Designing an antibody against a carrier domain-containing protein

The target is a carrier domain-containing protein from Actinomycetes: MHTWDQRFESLLRAVLHDLPDDQQLTADLDTRAAGLTSLAAVDLLLNIEAAYGISIPEDLLKFESFRTPGALWSLVSLVVDRAADTDIANR

The starting antibody Fv, numbered sequentially along each chain: VH: EVQLEQSGAELMKPGASVKISCKATGYTPTNYVDEWIKQRPGHSLEWIGEIVTRFHLIYYNEKVKGKVTFTADASSNTAYMQLSSLTSEDSAVYYCARNDHYYSYWGQGTTLTVSS VL: DIELTQSPATLSVTPGDSVSLSCRASQSVRRGLHWYQQKSHESPRLLIKYASTLMSGIPSRFSGSGSGTDFTLSINSVETEDFGVYFCQQGNSYPFTFGGGTKLDIK

Co-folded model of the target and the binder:
């Protein structure tokens, strides 16, 4: 059981052009071997930010976060959690 | 609106080096890929490589490894391509292109002529 | 490298005709196939990305279809401004490659 939702799954599969539809998207999958290009990573970032209503800070944004689905999900989750904590702190 | 302006035409001797610039104006998005493309007369377009300045990621076509160096200056919004050890095979029009999620912008091209 | 074969090499038509341009990849590029137009003495212009996504500002008479290895660019009712060379480009696998082009000429 992986830790991300279907929304993340669909967004990531849309840019992994070499991943067969019947192959499982695992947390340690090498996204570059699955067809992730620089432009696809840029597109994915924009789509993730829109889908989760977040803005990933520039100092957290590294290509290494795109190397595996698990690493990318960890970054997204971290930013989502920080946005929720900020809302609590401002109350 | 976005414009990519490339440096002017170059006439070079074999063995020299040249640096072609690509300055973007009117561009506000931070997530983009700068691509470099070669077009020789009578040939198709050839992908040279790309640079993602925000990710500090550079990828070269293996055919140009050792000949081409990409750099960028984010403060001036300018990308550069340097070609070294020039030969007549390097004579071509060179394009820069900037791609983001929505748009593809192209520079006007820089004609490089290498002759003895 | 993934080879892209475009056919026909030249297509002569009368304005108002509808045409289809073919691009075939030597191996699957899934939907990572893009179409460009280049008019004489101009830079290429992106028409279609990811096989079928029409770029903003491109007339709706242009459409793209296909996936895997076989792709088609269609122009419904060609206009005089459409003459030029059309290239397909795969952006799925490094190094990216272009087809040899199809020249769309006036008959």
């Amino acid at each position: 059981m992986h830790t991300w939702d279907q929304r993340f799954e669909s967004l990531l599969r849309a840019v992994l052009h070499d991943l067969p539809d019947d192959q499982q998207l695992t947390a340690d999958l090498d996204t570059r071997a699955a067809g992730l290009t620089s432009l696809a990573a840029v597109d994915l970032l924009l789509n993730i930010e829109a889908a989760y209503g977040i803005s990933i800070p520039e100092d957290l944004l590294k290509f290494e976060s795109f190397r595996t689905p698990g690493a990318l999900w960890s970054l997204v989750s971290l930013v989502v959690d920080r946005a929720a904590d900020t809302d609590i702190a401002n109350r | 609106e976005v414009q990519l302006e490339q440096s002017g035409a170059e006439l070079m001797k074999p063995g020299a080096s040249v640096k072609i610039s690509c300055k973007a104006t009117g561009y506000t998005p931070t997530n983009y890929v700068d691509e470099w493309i070669k077009q020789r007369p009578g040939h198709s377009l050839e992908w040279i490589g790309e640079i993602v300045t925000r990710f500090h990621l550079i990828y070269y076509n293996e055919k140009v490894k050792g000949k081409v160096t990409f750099t960028a200056d984010a403060s001036s919004n300018t990308a550069y391509m340097q070609l070294s050890s020039l030969t007549s095979e390097d004579s071509a029009v060179y394009y820069c292109a900037r791609n983001d999620h929505y748009y593809s912008y192209w520079g006007q091209g820089t004609t490089l002529t290498v002759s003895s | 490298d993934i080879e892209l074969t475009q056919s026909p090499a030249t297509l002569s038509v009368t304005p108002g005709d509808s045409v289809s341009l073919s691009c075939r990849a030597s191996q699957s590029v899934r939907r990572g196939l893009h179409w460009y137009q280049q008019k004489s003495h101009e830079s290429p212009r992106l028409l279609i990305k990811y096989a079928s996504t029409l770029m903003s500002g491109i007339p709706s008479r242009f459409s793209g279809s296909g996936s895997g290895t076989d792709f088609t660019l269609s122009i419904n009712s060609v206009e005089t401004e459409d003459f030029g060379v059309y290239f397909c480009q795969q952006g799925n696998s490094y190094p990216f490659t272009f087809g040899g082009g199809t020249k769309l000429d006036i008959k």

All structures and binding outcomes here are computed, not measured.

1. Problem: Heavy N31 in CDR-H1 only grazes the target's V42 and L45. What does N31Y do? Solution: Predicted affinity rises, and this design becomes the baseline. The tyrosine lies against the target's V42, L45, L46, E49 and L61 and hydrogen-bonds to E49. It probably suits the site because its ring covers a greasy patch while its hydroxyl meets an acid at the edge.

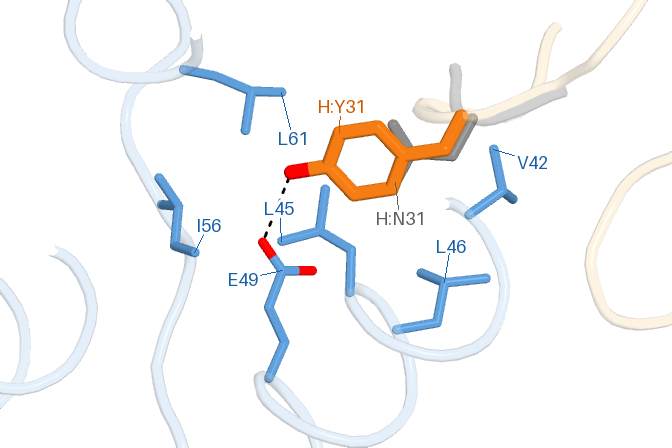
Heavy N31Y near the target's V42, L45, L46, E49 and L61, with the old side chain gray, the new one orange and target residues blue. Throughout, dashed lines are the polar contacts of just the one model drawn; the description keeps to bonds found in a majority of the models.

2. Problem: Heavy D100 in CDR-H3 brushes the target's L39. How does D100L fare? Solution: It ranks far worse, with no reliable binding pose. So faint a contact does not explain the drop, though the aspartate may help shape its loop.

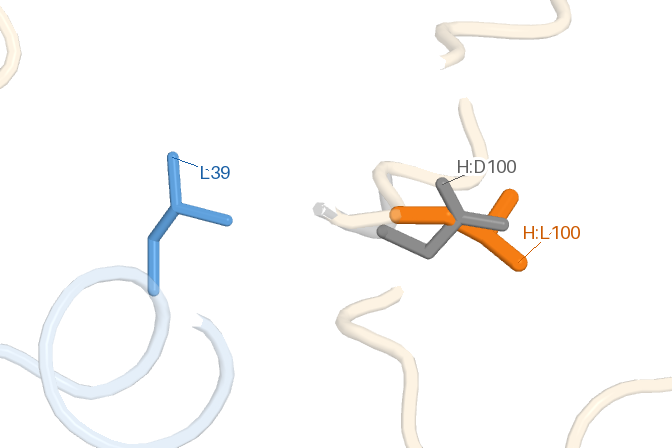
Heavy D100L beside the target's L39.

3. Problem: Heavy F55 in CDR-H2 rests on the target's L61, F63 and F66. What happens with F55N? Solution: Predicted binding is far weaker, and the pose becomes uncertain. A small polar amide is probably a poor partner for this hydrophobic cluster.

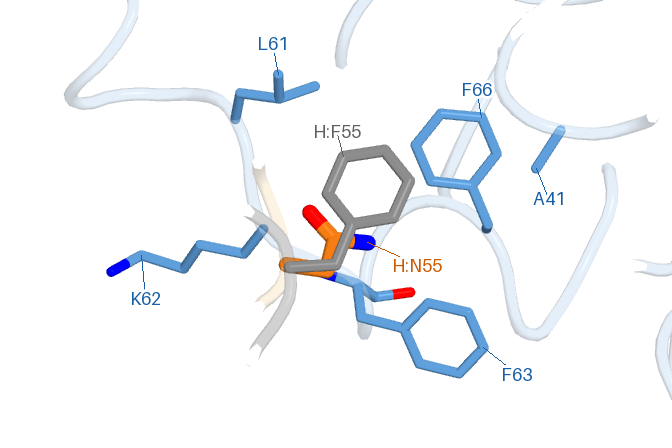
Heavy F55N with the target's L61, F63 and F66.

4. Problem: What about D100G, which removes the heavy-chain side chain that skims the target's L39? Solution: Predicted affinity falls. Glycine still hardly reaches L39, and contacts shift elsewhere: heavy H101 gains a hydrogen bond to the target's T37, while heavy Y31 loses its bond to E49. With both replacements ranking worse, a structural role for the aspartate seems plausible.

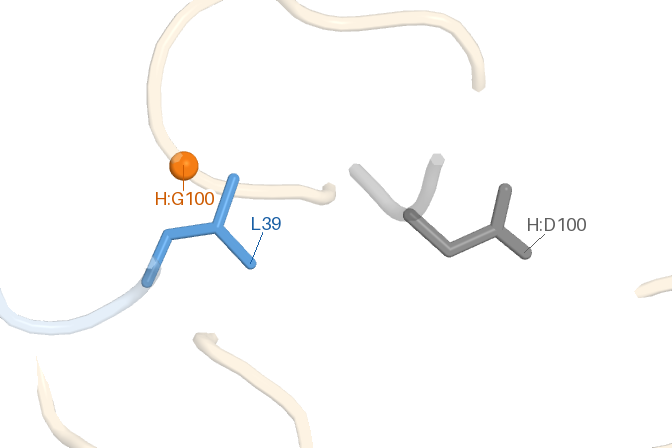
Heavy D100G next to the target's L39.

5. Problem: Light R30 in CDR-L1 leans on the target's H17 and hydrogen-bonds to its backbone, while light N92 in CDR-L3 grazes H17, D18 and T37. What does R30K/N92Q change? Solution: Predicted binding is about the same, so the baseline stays. Lysine reproduces the arginine's contacts and glutamine settles against H17, suggesting that this loop of the target tolerates similar side chains.

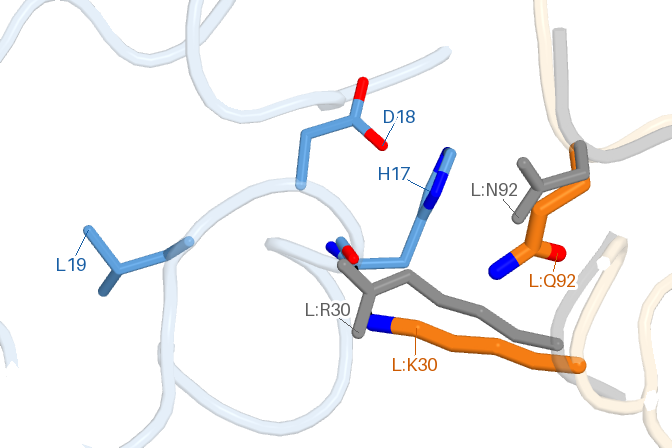
Light R30K/N92Q by the target's H17 and D18.

6. Problem: Heavy Y32 only just reaches the target's V42, and light F96 sits against T37. How does heavy Y32I with light F96Y rank? Solution: It ranks far worse and yields no dependable pose. The isoleucine might disturb CDR-H1, or the added hydroxyl might crowd T37, but the two swaps cannot be judged separately.

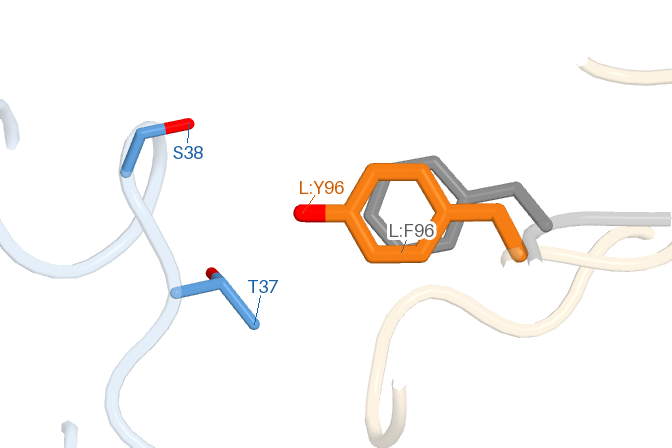
Light F96Y near the target's T37 and S38.

7. Problem: Heavy H56 in CDR-H2 makes no lasting contact with the target. Does H56G matter? Solution: Predicted affinity is essentially unchanged, and the swap is set aside. Glycine makes no lasting contact either, so the side chain appears dispensable.

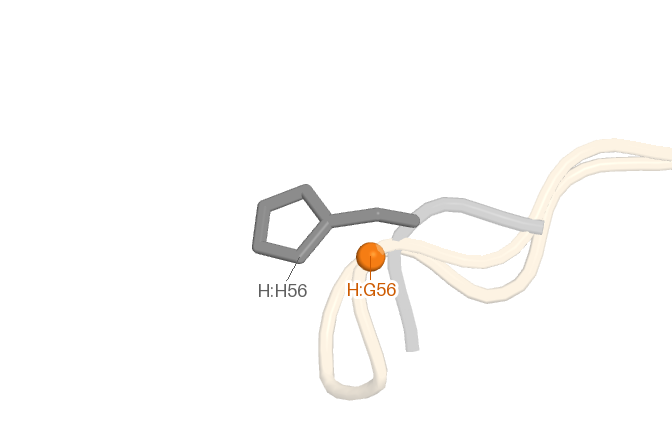
Heavy H56G, with no target residue close enough to draw.

8. Problem: Heavy V33 touches the target's S38 and L39, and heavy F55 touches L61, F63 and F66. What comes of V33Y/F55L? Solution: The design ranks level with the baseline and is not kept. Tyrosine extends the packing to the target's V42. Leucine meets L61, K62 and F66 and forms a backbone hydrogen bond with F63, while heavy Y31 loses touch with L46. Unlike asparagine, leucine keeps position 55 hydrophobic, which may be why it is tolerated in this pair.

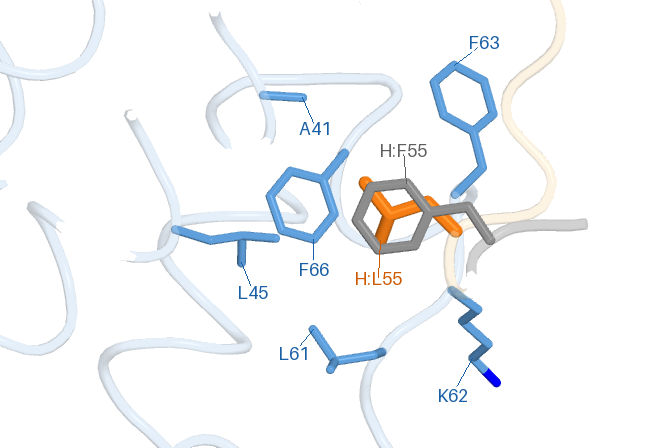
Heavy F55L among the target's L61, K62, F63 and F66.

9. Problem: What if heavy V33, nestled against the target's S38 and L39, is shortened by V33A? Solution: Predicted affinity falls sharply, and no trustworthy pose emerges. Alanine probably leaves a gap against this helix, whereas valine and the tyrosine of design 8 are large enough to fill it.

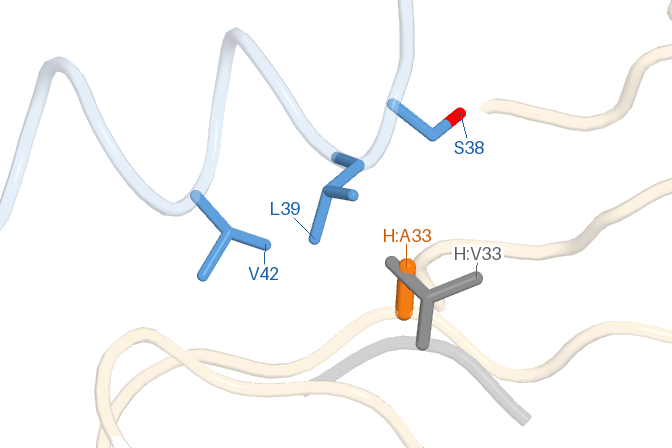
Heavy V33A facing the target's S38, L39 and V42.

10. Problem: Heavy H101 in CDR-H3 hydrogen-bonds to the target's D43 and lies against D43 and L46. What does H101R do? Solution: Predicted binding is stronger, and H101R joins N31Y in the baseline. Arginine forms a salt bridge with D43, hydrogen-bonds to its backbone and to N47, and keeps the contact with L46. Its reach and dependable positive charge likely suit this acidic stretch of helix better than histidine does.

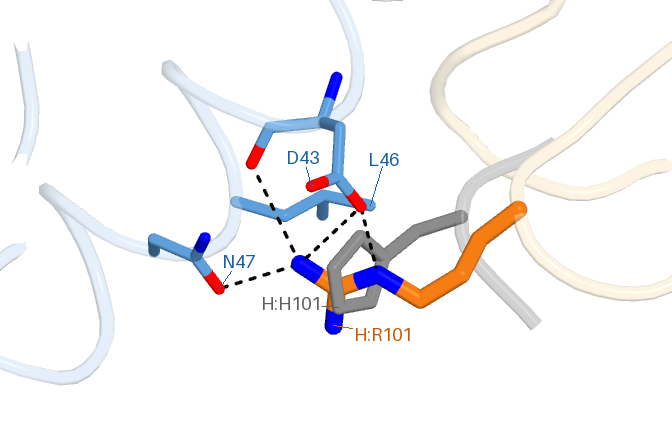
Heavy H101R with the target's D43, L46 and N47.

11. Problem: Heavy R101 engages the target's D43, L46 and N47, while light Y94 in CDR-L3 rests on T37 and hydrogen-bonds to the side chain and backbone of S38. How does heavy R101N with light Y94K fare? Solution: The pair ranks far worse, with no convincing pose. Asparagine cannot make the salt bridge and lysine lacks the ring and hydroxyl, so either swap could be responsible.

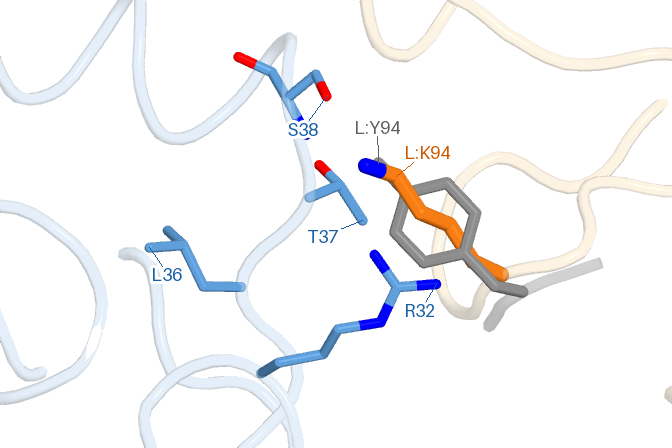
Light Y94K near the target's R32, T37 and S38.

12. Problem: Heavy E50 in CDR-H2 touches and hydrogen-bonds to the target's S38, and light R30 does the same with H17, bonding to its backbone. What follows from heavy E50T with light R30S? Solution: Predicted binding is much weaker, and the pose is in doubt. Both new side chains may be too short to reach these partners, though their separate effects are unknown.

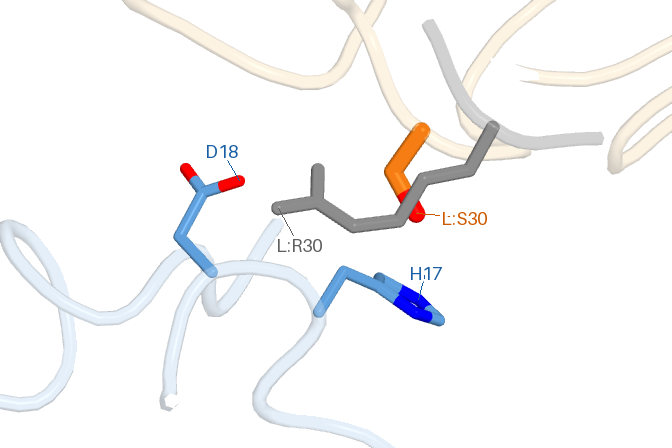
Light R30S beside the target's H17 and D18.

13. Problem: Light N92 skims the target's H17 and T37, and light Y94 holds T37 and S38. What is the effect of N92K/Y94W? Solution: Predicted affinity falls. Lysine gains a salt bridge with the target's D18, and tryptophan covers R32, T37 and S38, but the tyrosine's hydrogen bonds to S38 disappear. That loss may outweigh the gains, although neither swap is tested alone.

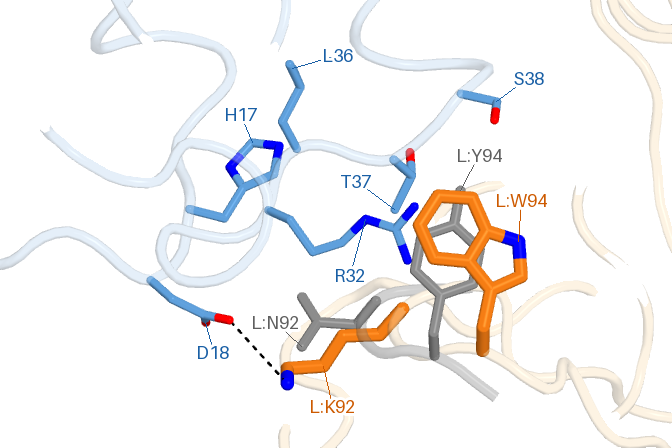
Light N92K/Y94W with the target's D18, R32, T37 and S38.

14. Problem: Heavy R54 in CDR-H2 lies along the target's E58 and L61. How does R54Y compare? Solution: It ranks worse. Tyrosine keeps L61 but not E58, and neighboring heavy F55 shifts from the target's V42 and L45 toward K62 and F63. Removing a positive charge beside the acidic E58 is a likely cost.

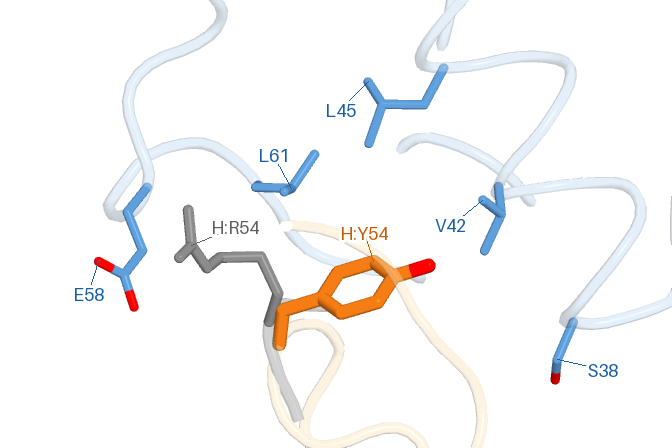
Heavy R54Y near the target's E58 and L61.

15. Problem: Light Y94 sits on the target's T37 and bonds to S38. What does Y94D do by itself? Solution: Predicted binding is weaker. Aspartate forms a salt bridge with the target's R32 but gives up both T37 and S38. Every design that replaces this tyrosine ranks worse, which suggests that its ring and hydroxyl fit unusually well.

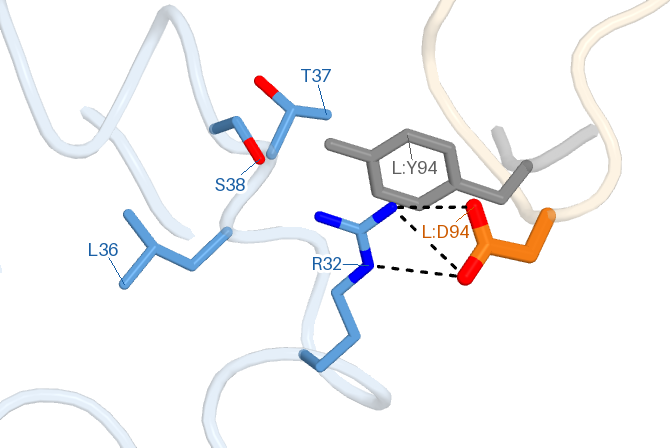
Light Y94D with the target's R32, T37 and S38.

16. Problem: Heavy R54 contacts the target's E58 and L61. What about R54K? Solution: Predicted affinity holds about steady, and the baseline keeps arginine. Lysine lets go of L61 but packs against E58 and forms a salt bridge with it. Set beside R54Y, this points to positive charge as the useful feature.

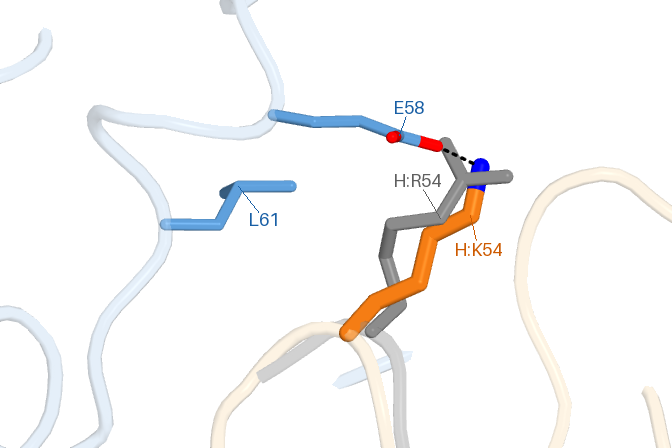
Heavy R54K beside the target's E58 and L61.

17. Problem: Heavy T30 in CDR-H1 has no stable target contact, and heavy H56 now brushes the target's L61 and F63. How does T30K/H56G fare? Solution: Predicted affinity rises, and both swaps enter the baseline. Lysine forms a salt bridge with the target's E49 and hydrogen-bonds to S55 and the backbone of I56, while glycine only grazes F63. H56G alone was neutral on an earlier baseline, so the lysine, bringing a positive charge to an acid and nearby polar groups, probably supplies the gain.

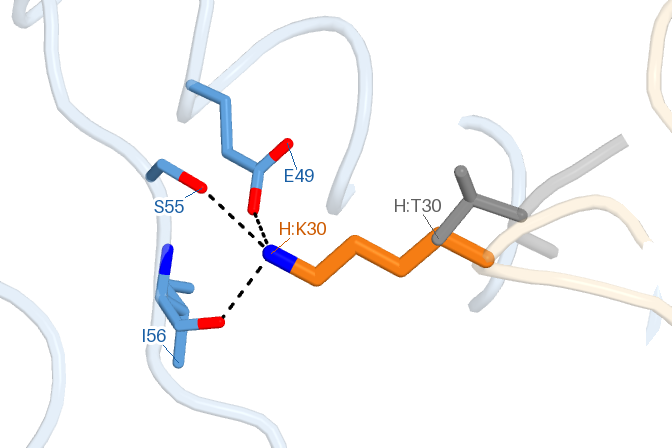
Heavy T30K with the target's E49, S55 and I56.

The best design carries heavy T30K/N31Y/H56G/H101R and an unchanged light chain. It ranks far better than the start, and its interface is predicted with confidence.

Its sequence: VH: EVQLEQSGAELMKPGASVKISCKATGYTPKYYVDEWIKQRPGHSLEWIGEIVTRFGLIYYNEKVKGKVTFTADASSNTAYMQLSSLTSEDSAVYYCARNDRYYSYWGQGTTLTVSS VL: DIELTQSPATLSVTPGDSVSLSCRASQSVRRGLHWYQQKSHESPRLLIKYASTLMSGIPSRFSGSGSGTDFTLSINSVETEDFGVYFCQQGNSYPFTFGGGTKLDIK

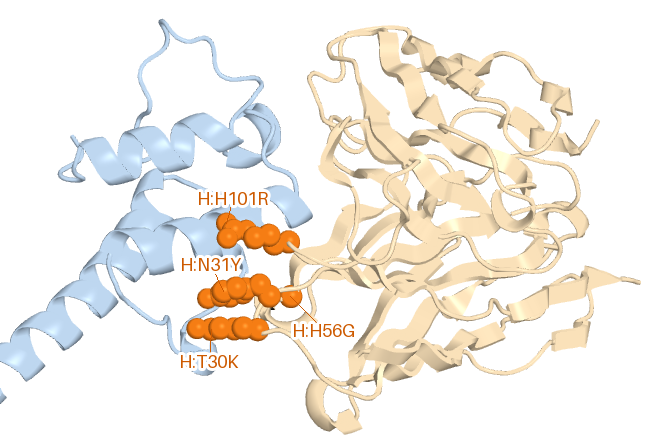
The final complex, with the target pale blue, the binder pale orange and side chains that differ from the start as orange spheres.

For this target, the predictions favor hydrophobic packing bordered by positive charges. Tyrosine at heavy 31 covers the target's V42, L45, L46 and L61 and bonds to E49. Heavy 55 needs a sizable hydrophobic side chain for the cluster of L61, F63 and F66, and heavy 33 needs more bulk than alanine against S38 and L39. Around that core, arginine at heavy 101 meets the target's D43, lysine at heavy 30 meets E49, and arginine or lysine at heavy 54 meets E58.

The predictions also favor keeping light Y94 for the target's T37 and S38, and heavy D100 despite its faint contact. Heavy E50, heavy Y32, light F96 and a long basic residue at light 30 are prudent to keep, though they were changed only in pairs. The swaps to avoid are those that put a small polar group at heavy 55, shrink heavy 33, remove the charge facing the target's E58, or trade light Y94's hydrogen bonds for a salt bridge.